# Designing a minibinder for a DUF7793 domain-containing protein

Target, DUF7793 domain-containing protein: MEEKTREIWIDGCRIYFGVNNAIFLTPVGGHNEKTAVAIKEACLGLLNKVERKMDVLVDFNKAEKPSREARKIYKEMTESEKIRKIALYGFYPVARILAFAVTSISKNKNIRFFKTKEEALAWLKE

Starting binder: MLEEVRRRLSELADRRGFTRELEKEFEDALEWMIALFLDVDDDDDEDDEGRTLIASLRRILREVRRRAEARRQ

Here is the predicted structure of the unmutated complex.
Amino acid sequence: MEEKTREIWIDGCRIYFGVNNAIFLTPVGGHNEKTAVAIKEACLGLLNKVERKMDVLVDFNKAEKPSREARKIYKEMTESEKIRKIALYGFYPVARILAFAVTSISKNKNIRFFKTKEEALAWLKE
Amino acid sequence: MLEEVRRRLSELADRRGFTRELEKEFEDALEWMIALFLDVDDDDDEDDEGRTLIASLRRILREVRRRAEARRQ
Repeated sequence: MEEKTREIWIDGCRIYFGVNNAIFLTPVGGHNEKTAVAIKEACLGLLNKVERKMDVLVDFNKAEKPSREARKIYKEMTESEKIRKIALYGFYPVARILAFAVTSISKNKNIRFFKTKEEALAWLKE
Repeated sequence: MLEEVRRRLSELADRRGFTRELEKEFEDALEWMIALFLDVDDDDDEDDEGRTLIASLRRILREVRRRAEARRQ
């Protein structure tokens, strides 16, 4: 069987190794617990293929409200020791306003939200 | 920081109108911000700062709604 070890699809969400040693994730639609578990397991599988910490780039433009159960699973993912930085980007002005507020009190300096993919990629380069 | 949030949300509401769509976008985005940045649960929360911020953000949304309604008078 020929494998596409660089790309995984779960319920319309695409997860793959991208440029600059980053995992690219495109969440689409609302997520329940089953979908969130599958995404978490896929991301951890990719992280376990490398010996170093990786960055994550998230295209947030098609994401919808997660269930309460899915929220807990995504929080666990963001706490992985194998992740260096998480950059999200999206066209979504309310999300950027709220991200400004929550990052001011968050101790997680390794997660940021950007307007554009280009800005997110630039931050991932430091 | 809360004054800047109020200013930005008010400007957005002025530009788009304060609609049910805006309120939905706010609540959906807030749920994601809780998941990504805040360590709070519905039933078990010892993080007073996070809960206080969430309450403040929702209060700001209500203030912006009231302002939009008053302008219709």

All structures and outcomes here are computed predictions, and none has been checked by experiment.

## The hydrophobic face around target Leu98 and Val102

Q: Step 1 changes binder leucine 12 to isoleucine, leucine 22 to phenylalanine and leucine 57 to tyrosine, one in each helix. What happens?

A: The modelled interaction is about the same, so the starting design stays. Tyr57 adds hydrogen bonds to the backbone of target Leu98 and Val102, but binder Glu4 and Val5 leave target Phe100, which may cancel the gain.

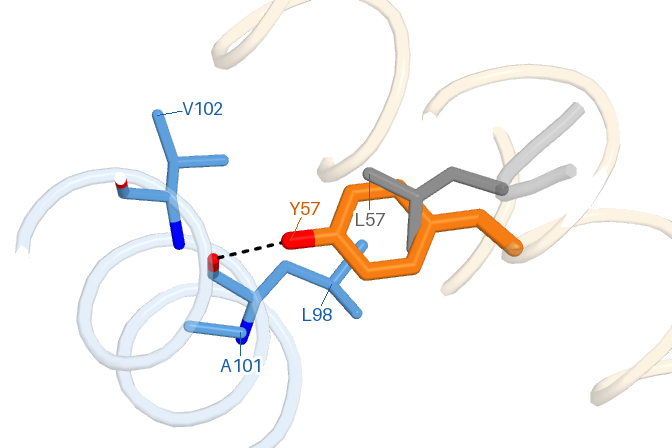
Leucine 57 to tyrosine, with the old side chain gray, the new one orange and target Leu98, Ala101 and Val102 blue. In every panel, a dashed line is a polar contact in that particular model; the discussion ignores those that don't recur across predictions.

Q: Step 2 changes methionine 33 to phenylalanine, leucine 36 to tyrosine and phenylalanine 37 to isoleucine, all in helix 2. How does it fare?

A: The predicted effect is negative. Phe33 and Tyr36 find new packing, but binder Glu31 loses its salt bridge to target Arg71, and binder Trp32 its hydrogen bond to the target's Glu64 backbone. Those polar losses may outweigh the gains.

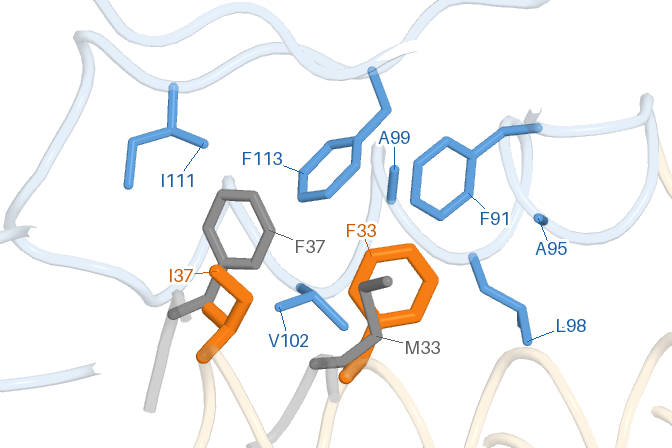
Methionine 33 to phenylalanine and phenylalanine 37 to isoleucine, near target Leu98, Val102 and Phe113.

Q: What comes of step 3: leucine 22 to phenylalanine, phenylalanine 37 to leucine and aspartate 42 to glutamate?

A: Predicted binding is essentially unchanged, and nothing is kept. Leu37 still lies against target Val102 and Ile111, while the binder's loop gives up the salt bridge from position 42 to target Arg68.

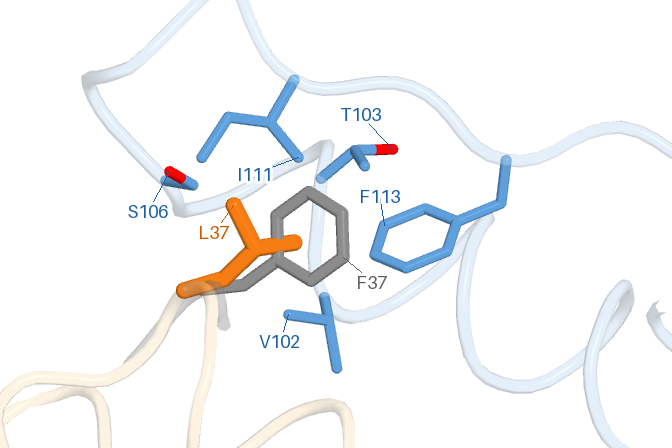
Phenylalanine 37 to leucine, beside target Val102, Ile111 and Phe113.

Q: Step 4 alters helix 3: glycine 50 to aspartate, leucine 53 to isoleucine and leucine 57 to phenylalanine. What follows?

A: By the score it is level with the starting design, which stays. Phe57 picks up target Ala101 and Val102 just as Ile53 releases them, so the packing largely changes hands.

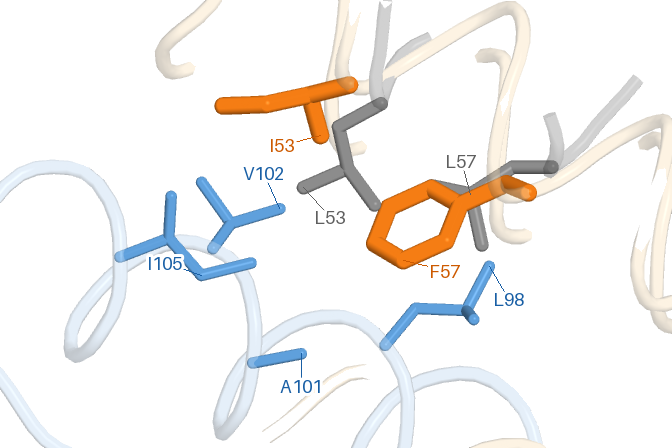
Leucine 57 to phenylalanine and leucine 53 to isoleucine, with target Leu98, Ala101, Val102 and Ile105.

## Binder helix 2 and the target's basic edge

Q: Step 5 changes methionine 33 to leucine, leucine 36 to glutamine and, in the loop, aspartate 39 to glycine. What is the effect?

A: The modelled interaction gets stronger, and this becomes the best design so far. Leu33 reaches target Phe91 and Phe113. Position 36 trades target Leu88 for Arg71 and Tyr74, plausible partners for a neutral amide. Gly39 forfeits a salt bridge to target Lys75. The replacements arrive together, so none can be credited alone.

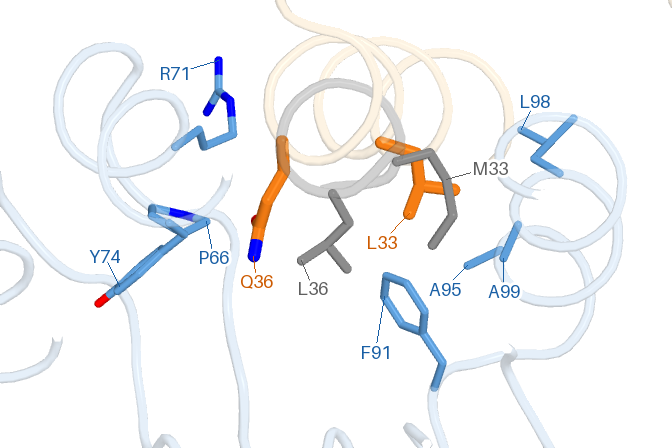
Methionine 33 to leucine and leucine 36 to glutamine, near target Arg71, Tyr74 and Phe91.

Q: Building on that design, how does step 6 do, with leucine 33 to valine, alanine 35 to tryptophan and leucine 38 to tyrosine?

A: It is expected to be a weaker binder. The shorter Val33 no longer reaches target Leu98 or Phe113, and Trp35, for all its size, only grazes target Arg71. Tyr38 keeps the partners leucine had.

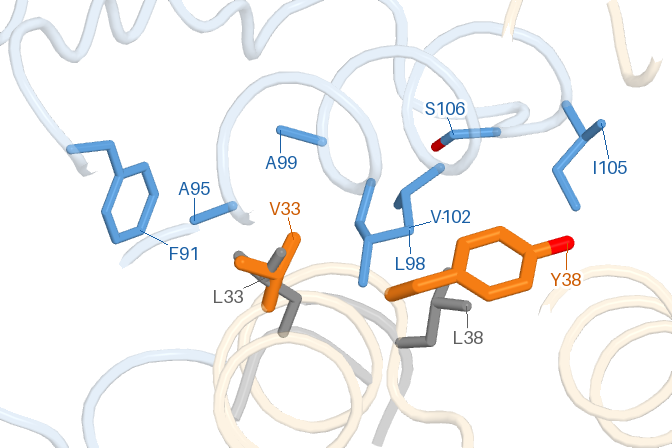
Leucine 33 to valine and leucine 38 to tyrosine, with target Phe91, Leu98, Val102 and Ile105.

Q: Step 7 changes methionine 1 to glutamate, glutamate 25 to arginine and glutamate 31 to aspartate. What is predicted?

A: The predicted effect is strongly negative, and the binder cannot be placed reliably. In the best design so far, Met1 rests on target Phe100, Glu25 makes a backbone hydrogen bond with target Tyr92, and Glu31 pairs with target Lys65 and Arg71. Disturbing any of these could be responsible.

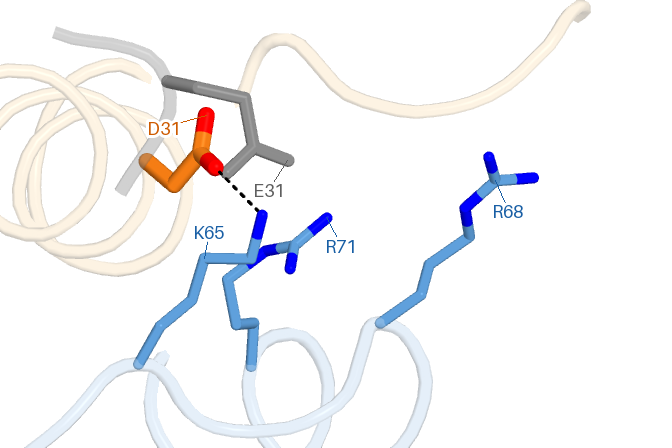
Glutamate 31 to aspartate, with target Lys65, Arg68 and Arg71.

Q: What about step 8: alanine 29 to valine, phenylalanine 37 to valine and aspartate 41 to glutamate?

A: The modelled interaction gets much weaker. Phe37 spans target Leu88, Ile111 and Phe113, whereas Val37 meets only target Val102. Val29 and binder Glu25 both lose contacts with target Tyr92, suggesting that helix 2 shifts.

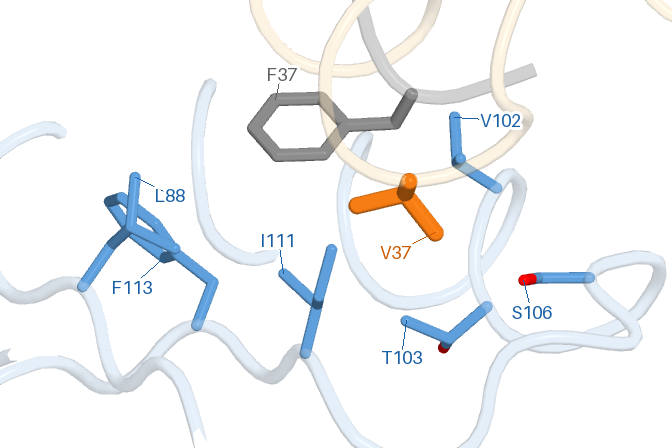
Phenylalanine 37 to valine, near target Leu88, Val102, Ile111 and Phe113.

Q: Step 9 changes arginine 8 to glutamine, glutamine 36 to glutamate and arginine 67 to glutamate. How does it compare?

A: It is inferior by the score. Glu36 loses the amide's close fit against target Arg71 and Tyr74 and forms no salt bridge in return. Gln8 keeps target Ile97, and binder position 67 lies outside the interface.

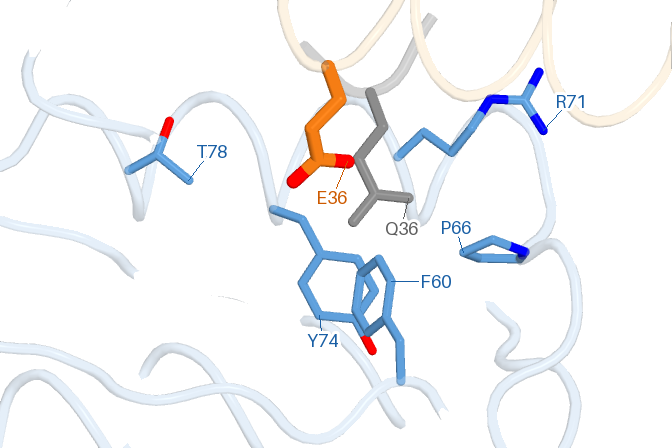
Glutamine 36 to glutamate, beside target Arg71 and Tyr74.

## Around target Tyr92 and Phe60

Q: What results from step 10: phenylalanine 26 to tryptophan, alanine 29 to isoleucine and phenylalanine 37 to asparagine?

A: These replacements are expected to hurt badly, and no dependable bound structure emerges. Ile29 may crowd target Tyr92 and Ala95, and polar Asn37 seems ill suited to the hydrophobic site that phenylalanine fills.

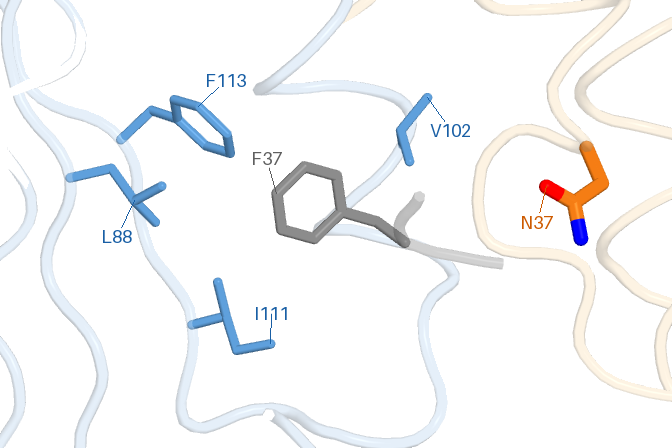
Phenylalanine 37 to asparagine, laid onto the earlier design's pose, with target Leu88, Ile111 and Phe113.

Q: Step 11 changes glutamate 25 to tyrosine, phenylalanine 26 to tryptophan and leucine 30 to tyrosine. What happens?

A: The design is far inferior by the score, and its position on the target is uncertain. The original residues lie along target Tyr92, Val94 and Leu98, where three larger side chains may not fit together.

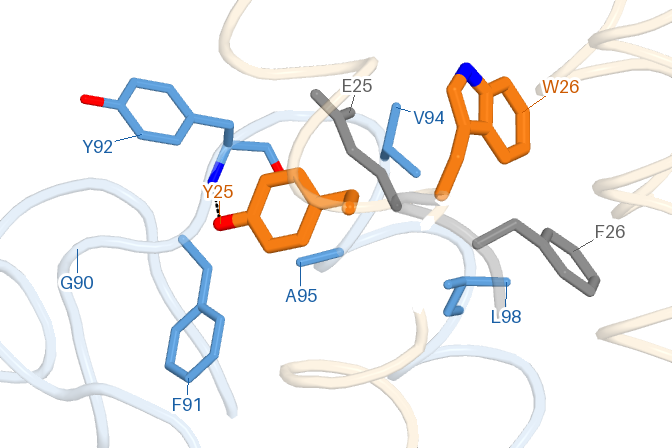
Glutamate 25 to tyrosine and phenylalanine 26 to tryptophan, near target Tyr92, Val94 and Leu98.

Q: How does step 12 fare, with glutamate 25 to methionine, aspartate 28 to glutamine and tryptophan 32 to arginine?

A: A much weaker binder is expected. Trp32 nestles among target Phe60, Phe91 and the loop from Ala63 to Pro66, while Arg32 manages only Phe60 and a hydrogen bond to the Ala63 backbone. A flexible, charged chain is probably a poor substitute for the broad ring. Gln28 also loses the salt bridge to target Lys65.

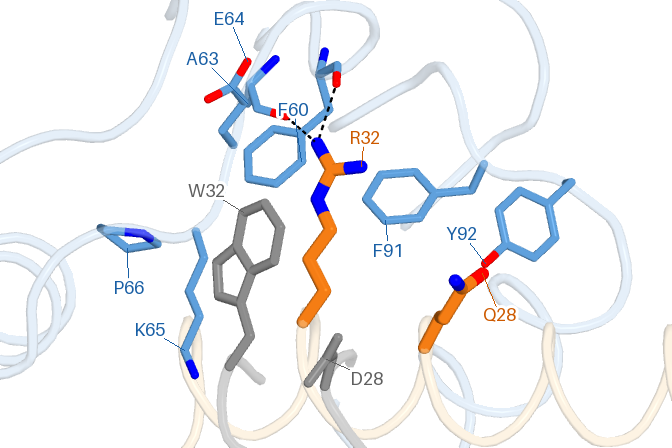
Tryptophan 32 to arginine and aspartate 28 to glutamine, with target Phe60, Ala63, Lys65 and Phe91.

Q: Step 13 changes arginine 16 to glutamine, alanine 29 to tyrosine and leucine 53 to phenylalanine. What is the outcome?

A: The predicted effect is sharply negative, with no trustworthy arrangement of the complex. Steps 8 and 10 also enlarge binder position 29, which suggests little room beside target Tyr92 and Ala95, although no step tests this alone.

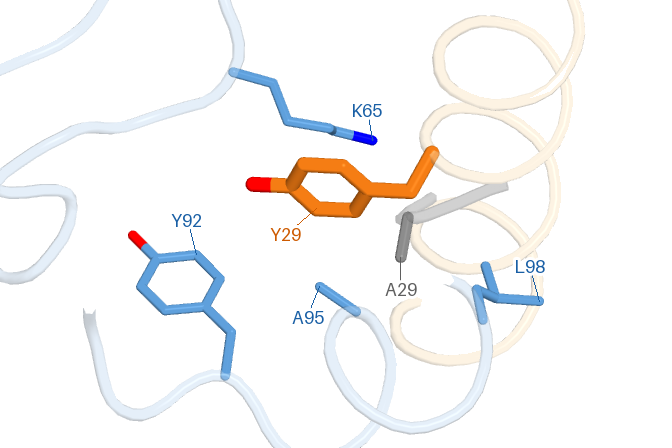
Alanine 29 to tyrosine, near target Tyr92, Ala95 and Leu98.

## The surface at target Arg71 and Tyr74

Q: What follows step 14: arginine 8 to glutamine, lysine 24 to arginine and glutamine 36 to leucine?

A: The modelled interaction weakens greatly. Leu36 leaves target Arg71 and Tyr74 and merely brushes Ile111 and Phe113. Binder Glu25 also loses its backbone hydrogen bond with target Tyr92, while the contacts at binder positions 8 and 24 are unchanged.

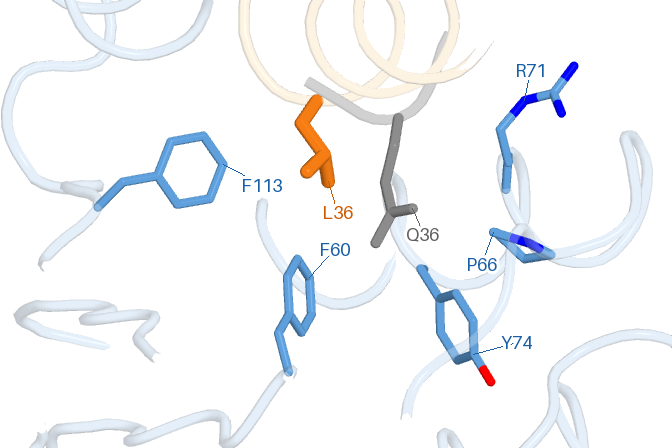
Glutamine 36 to leucine, with target Arg71, Tyr74 and Phe113.

Q: Step 15 changes leucine 9 to glutamine, alanine 35 to isoleucine and aspartate 41 to asparagine. How does it do?

A: It is expected to bind far more weakly, and its placement is unresolved. Ile35 might be too bulky where alanine meets target Arg71. Binder Leu9 and Asp41 hardly meet the target, so the contacts explain little.

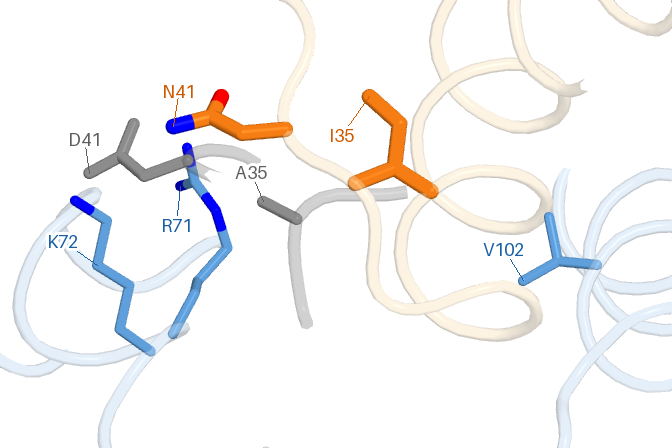
Aspartate 41 to asparagine and alanine 35 to isoleucine, laid onto the earlier design's pose, near target Arg71 and Lys72.

Q: And step 16: phenylalanine 26 to valine, alanine 35 to glutamate and glutamine 36 to aspartate?

A: By the score it is far inferior. Asp36 gains a salt bridge to target Arg71 but loses Tyr74, Glu35 makes no lasting contact, and Val26 falls short of target Leu98. The new charge pair apparently cannot repay the lost packing.

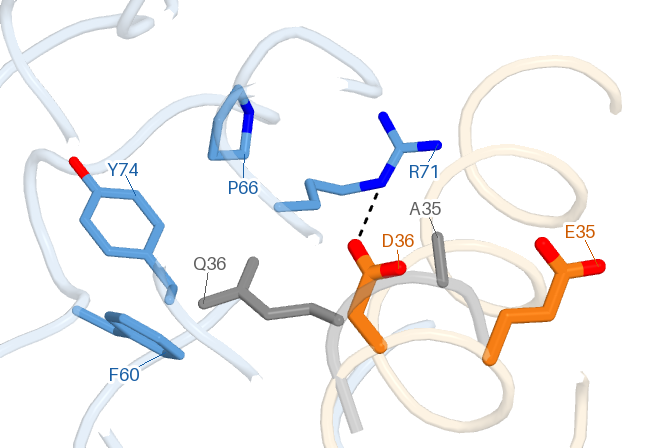
Glutamine 36 to aspartate and alanine 35 to glutamate, beside target Arg71 and Tyr74.

## Along the target helix from Val94 to Val102

Q: Step 17 changes leucine 12 to valine, glutamate 25 to lysine and leucine 30 to isoleucine. What is predicted?

A: The set is expected to hurt. Ile30 settles against target Leu98, but Val12 withdraws from target Pro93, and Lys25 loses target Val94 while keeping the backbone hydrogen bond with Tyr92. The salt bridge from binder Glu31 to target Arg71 also goes.

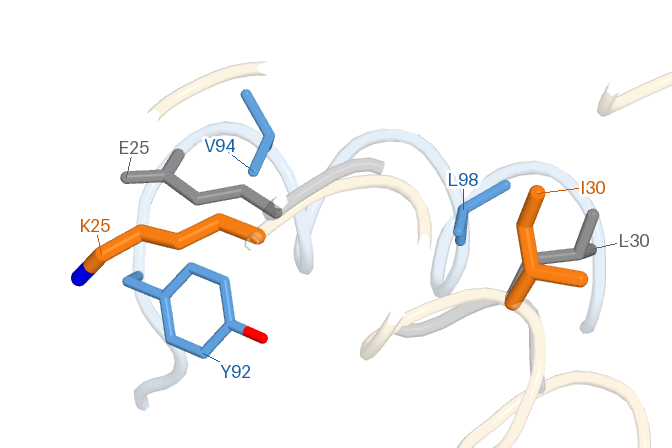
Glutamate 25 to lysine and leucine 30 to isoleucine, with target Tyr92, Val94 and Leu98.

Q: What comes of step 18: binder arginine 8 to alanine, alanine 35 to glycine and arginine 65 to lysine?

A: It is superior by the score and becomes the best design so far. Ala8 in helix 1 still meets target Ile97, Gly35 only skims target Arg71 and Lys75, and binder Lys65 stays clear of the interface. These contacts do not explain the gain.

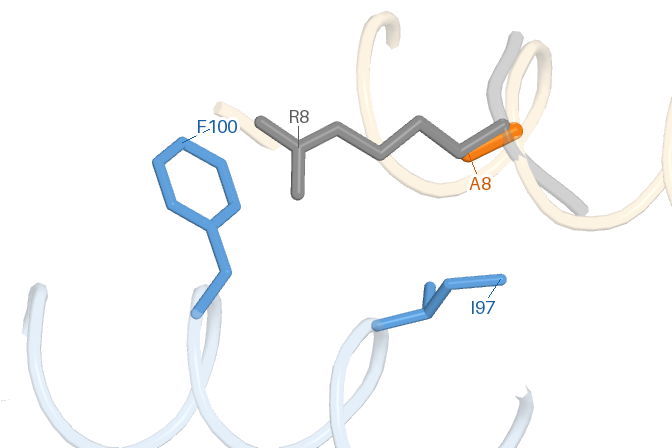
Arginine 8 to alanine, near target Ile97 and Phe100.

Q: From that design, step 19 changes leucine 22 to phenylalanine, glutamine 36 to glutamate and phenylalanine 37 to leucine. What happens?

A: The modelled interaction gets weaker. Phe22 gains packing with target Val94 and Glu36 keeps its partners, but Leu37 trades target Phe60 and Leu88 for Val102. Phe22 and Leu37 also appear in the neutral step 3, so the cost may come from the charge at 36, or from Phe37 now occupying a different site.

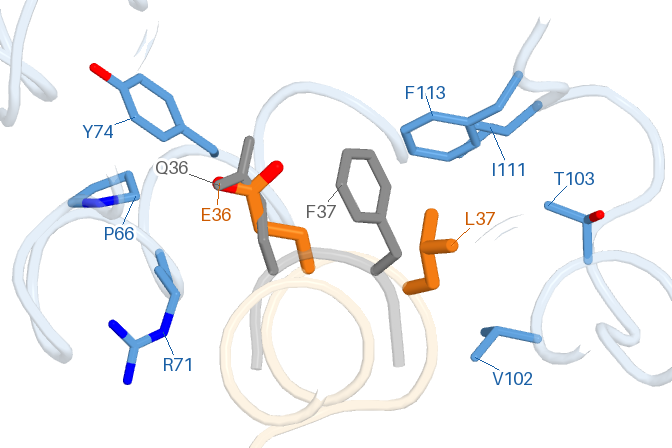
Phenylalanine 37 to leucine and glutamine 36 to glutamate, with target Arg71, Tyr74, Val102 and Phe113.

## The whole interface

The best design overall comes from step 18 and also carries the replacements of step 5. It is expected to be a much stronger binder than the starting design.

Final binder: MLEEVRRALSELADRRGFTRELEKEFEDALEWLIGQFLGVDDDDDEDDEGRTLIASLRRILREVKRRAEARRQ

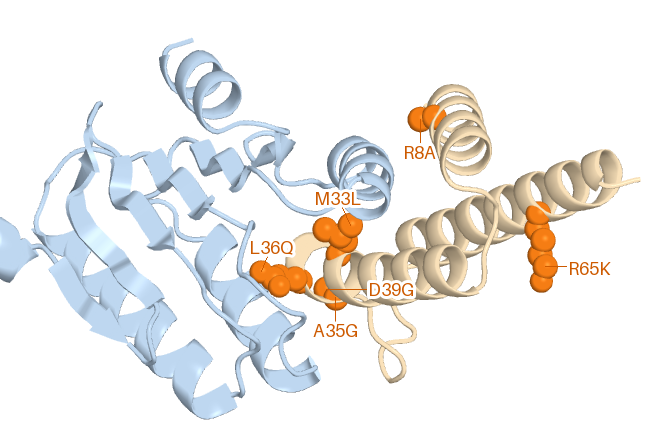
The final complex, with the target pale blue, the binder pale orange and side chains that differ from the start as orange spheres.

The predictions favor an interface carried by binder helix 2. Its core is a broad aromatic Trp32 against target Phe60, Phe91 and the Ala63 to Pro66 loop, with Phe37 against target Leu88, Ile111 and Phe113. Hydrophobic Phe26, Leu33 and Leu38 cover the target helix from Val94 to Ile105, flanked by binder Met1, Val5, Leu12, Leu53 and Leu57.

At the polar edge, the favored design pairs acidic Asp28 and Glu31 with target Lys65, and loop Asp41 and Asp43 with target Arg68. It also keeps Glu25 at target Tyr92 and neutral Gln36 at target Arg71 and Tyr74.

Because every step combines replacements, the cautions are inferences. The predictions favor keeping binder positions 29 and 35 small, and avoiding arginine at 32, an acid or a hydrophobic side chain at 36, and a small or polar one at 37. Aromatic rings at 57 add contacts but bring no net predicted gain in the combinations tried.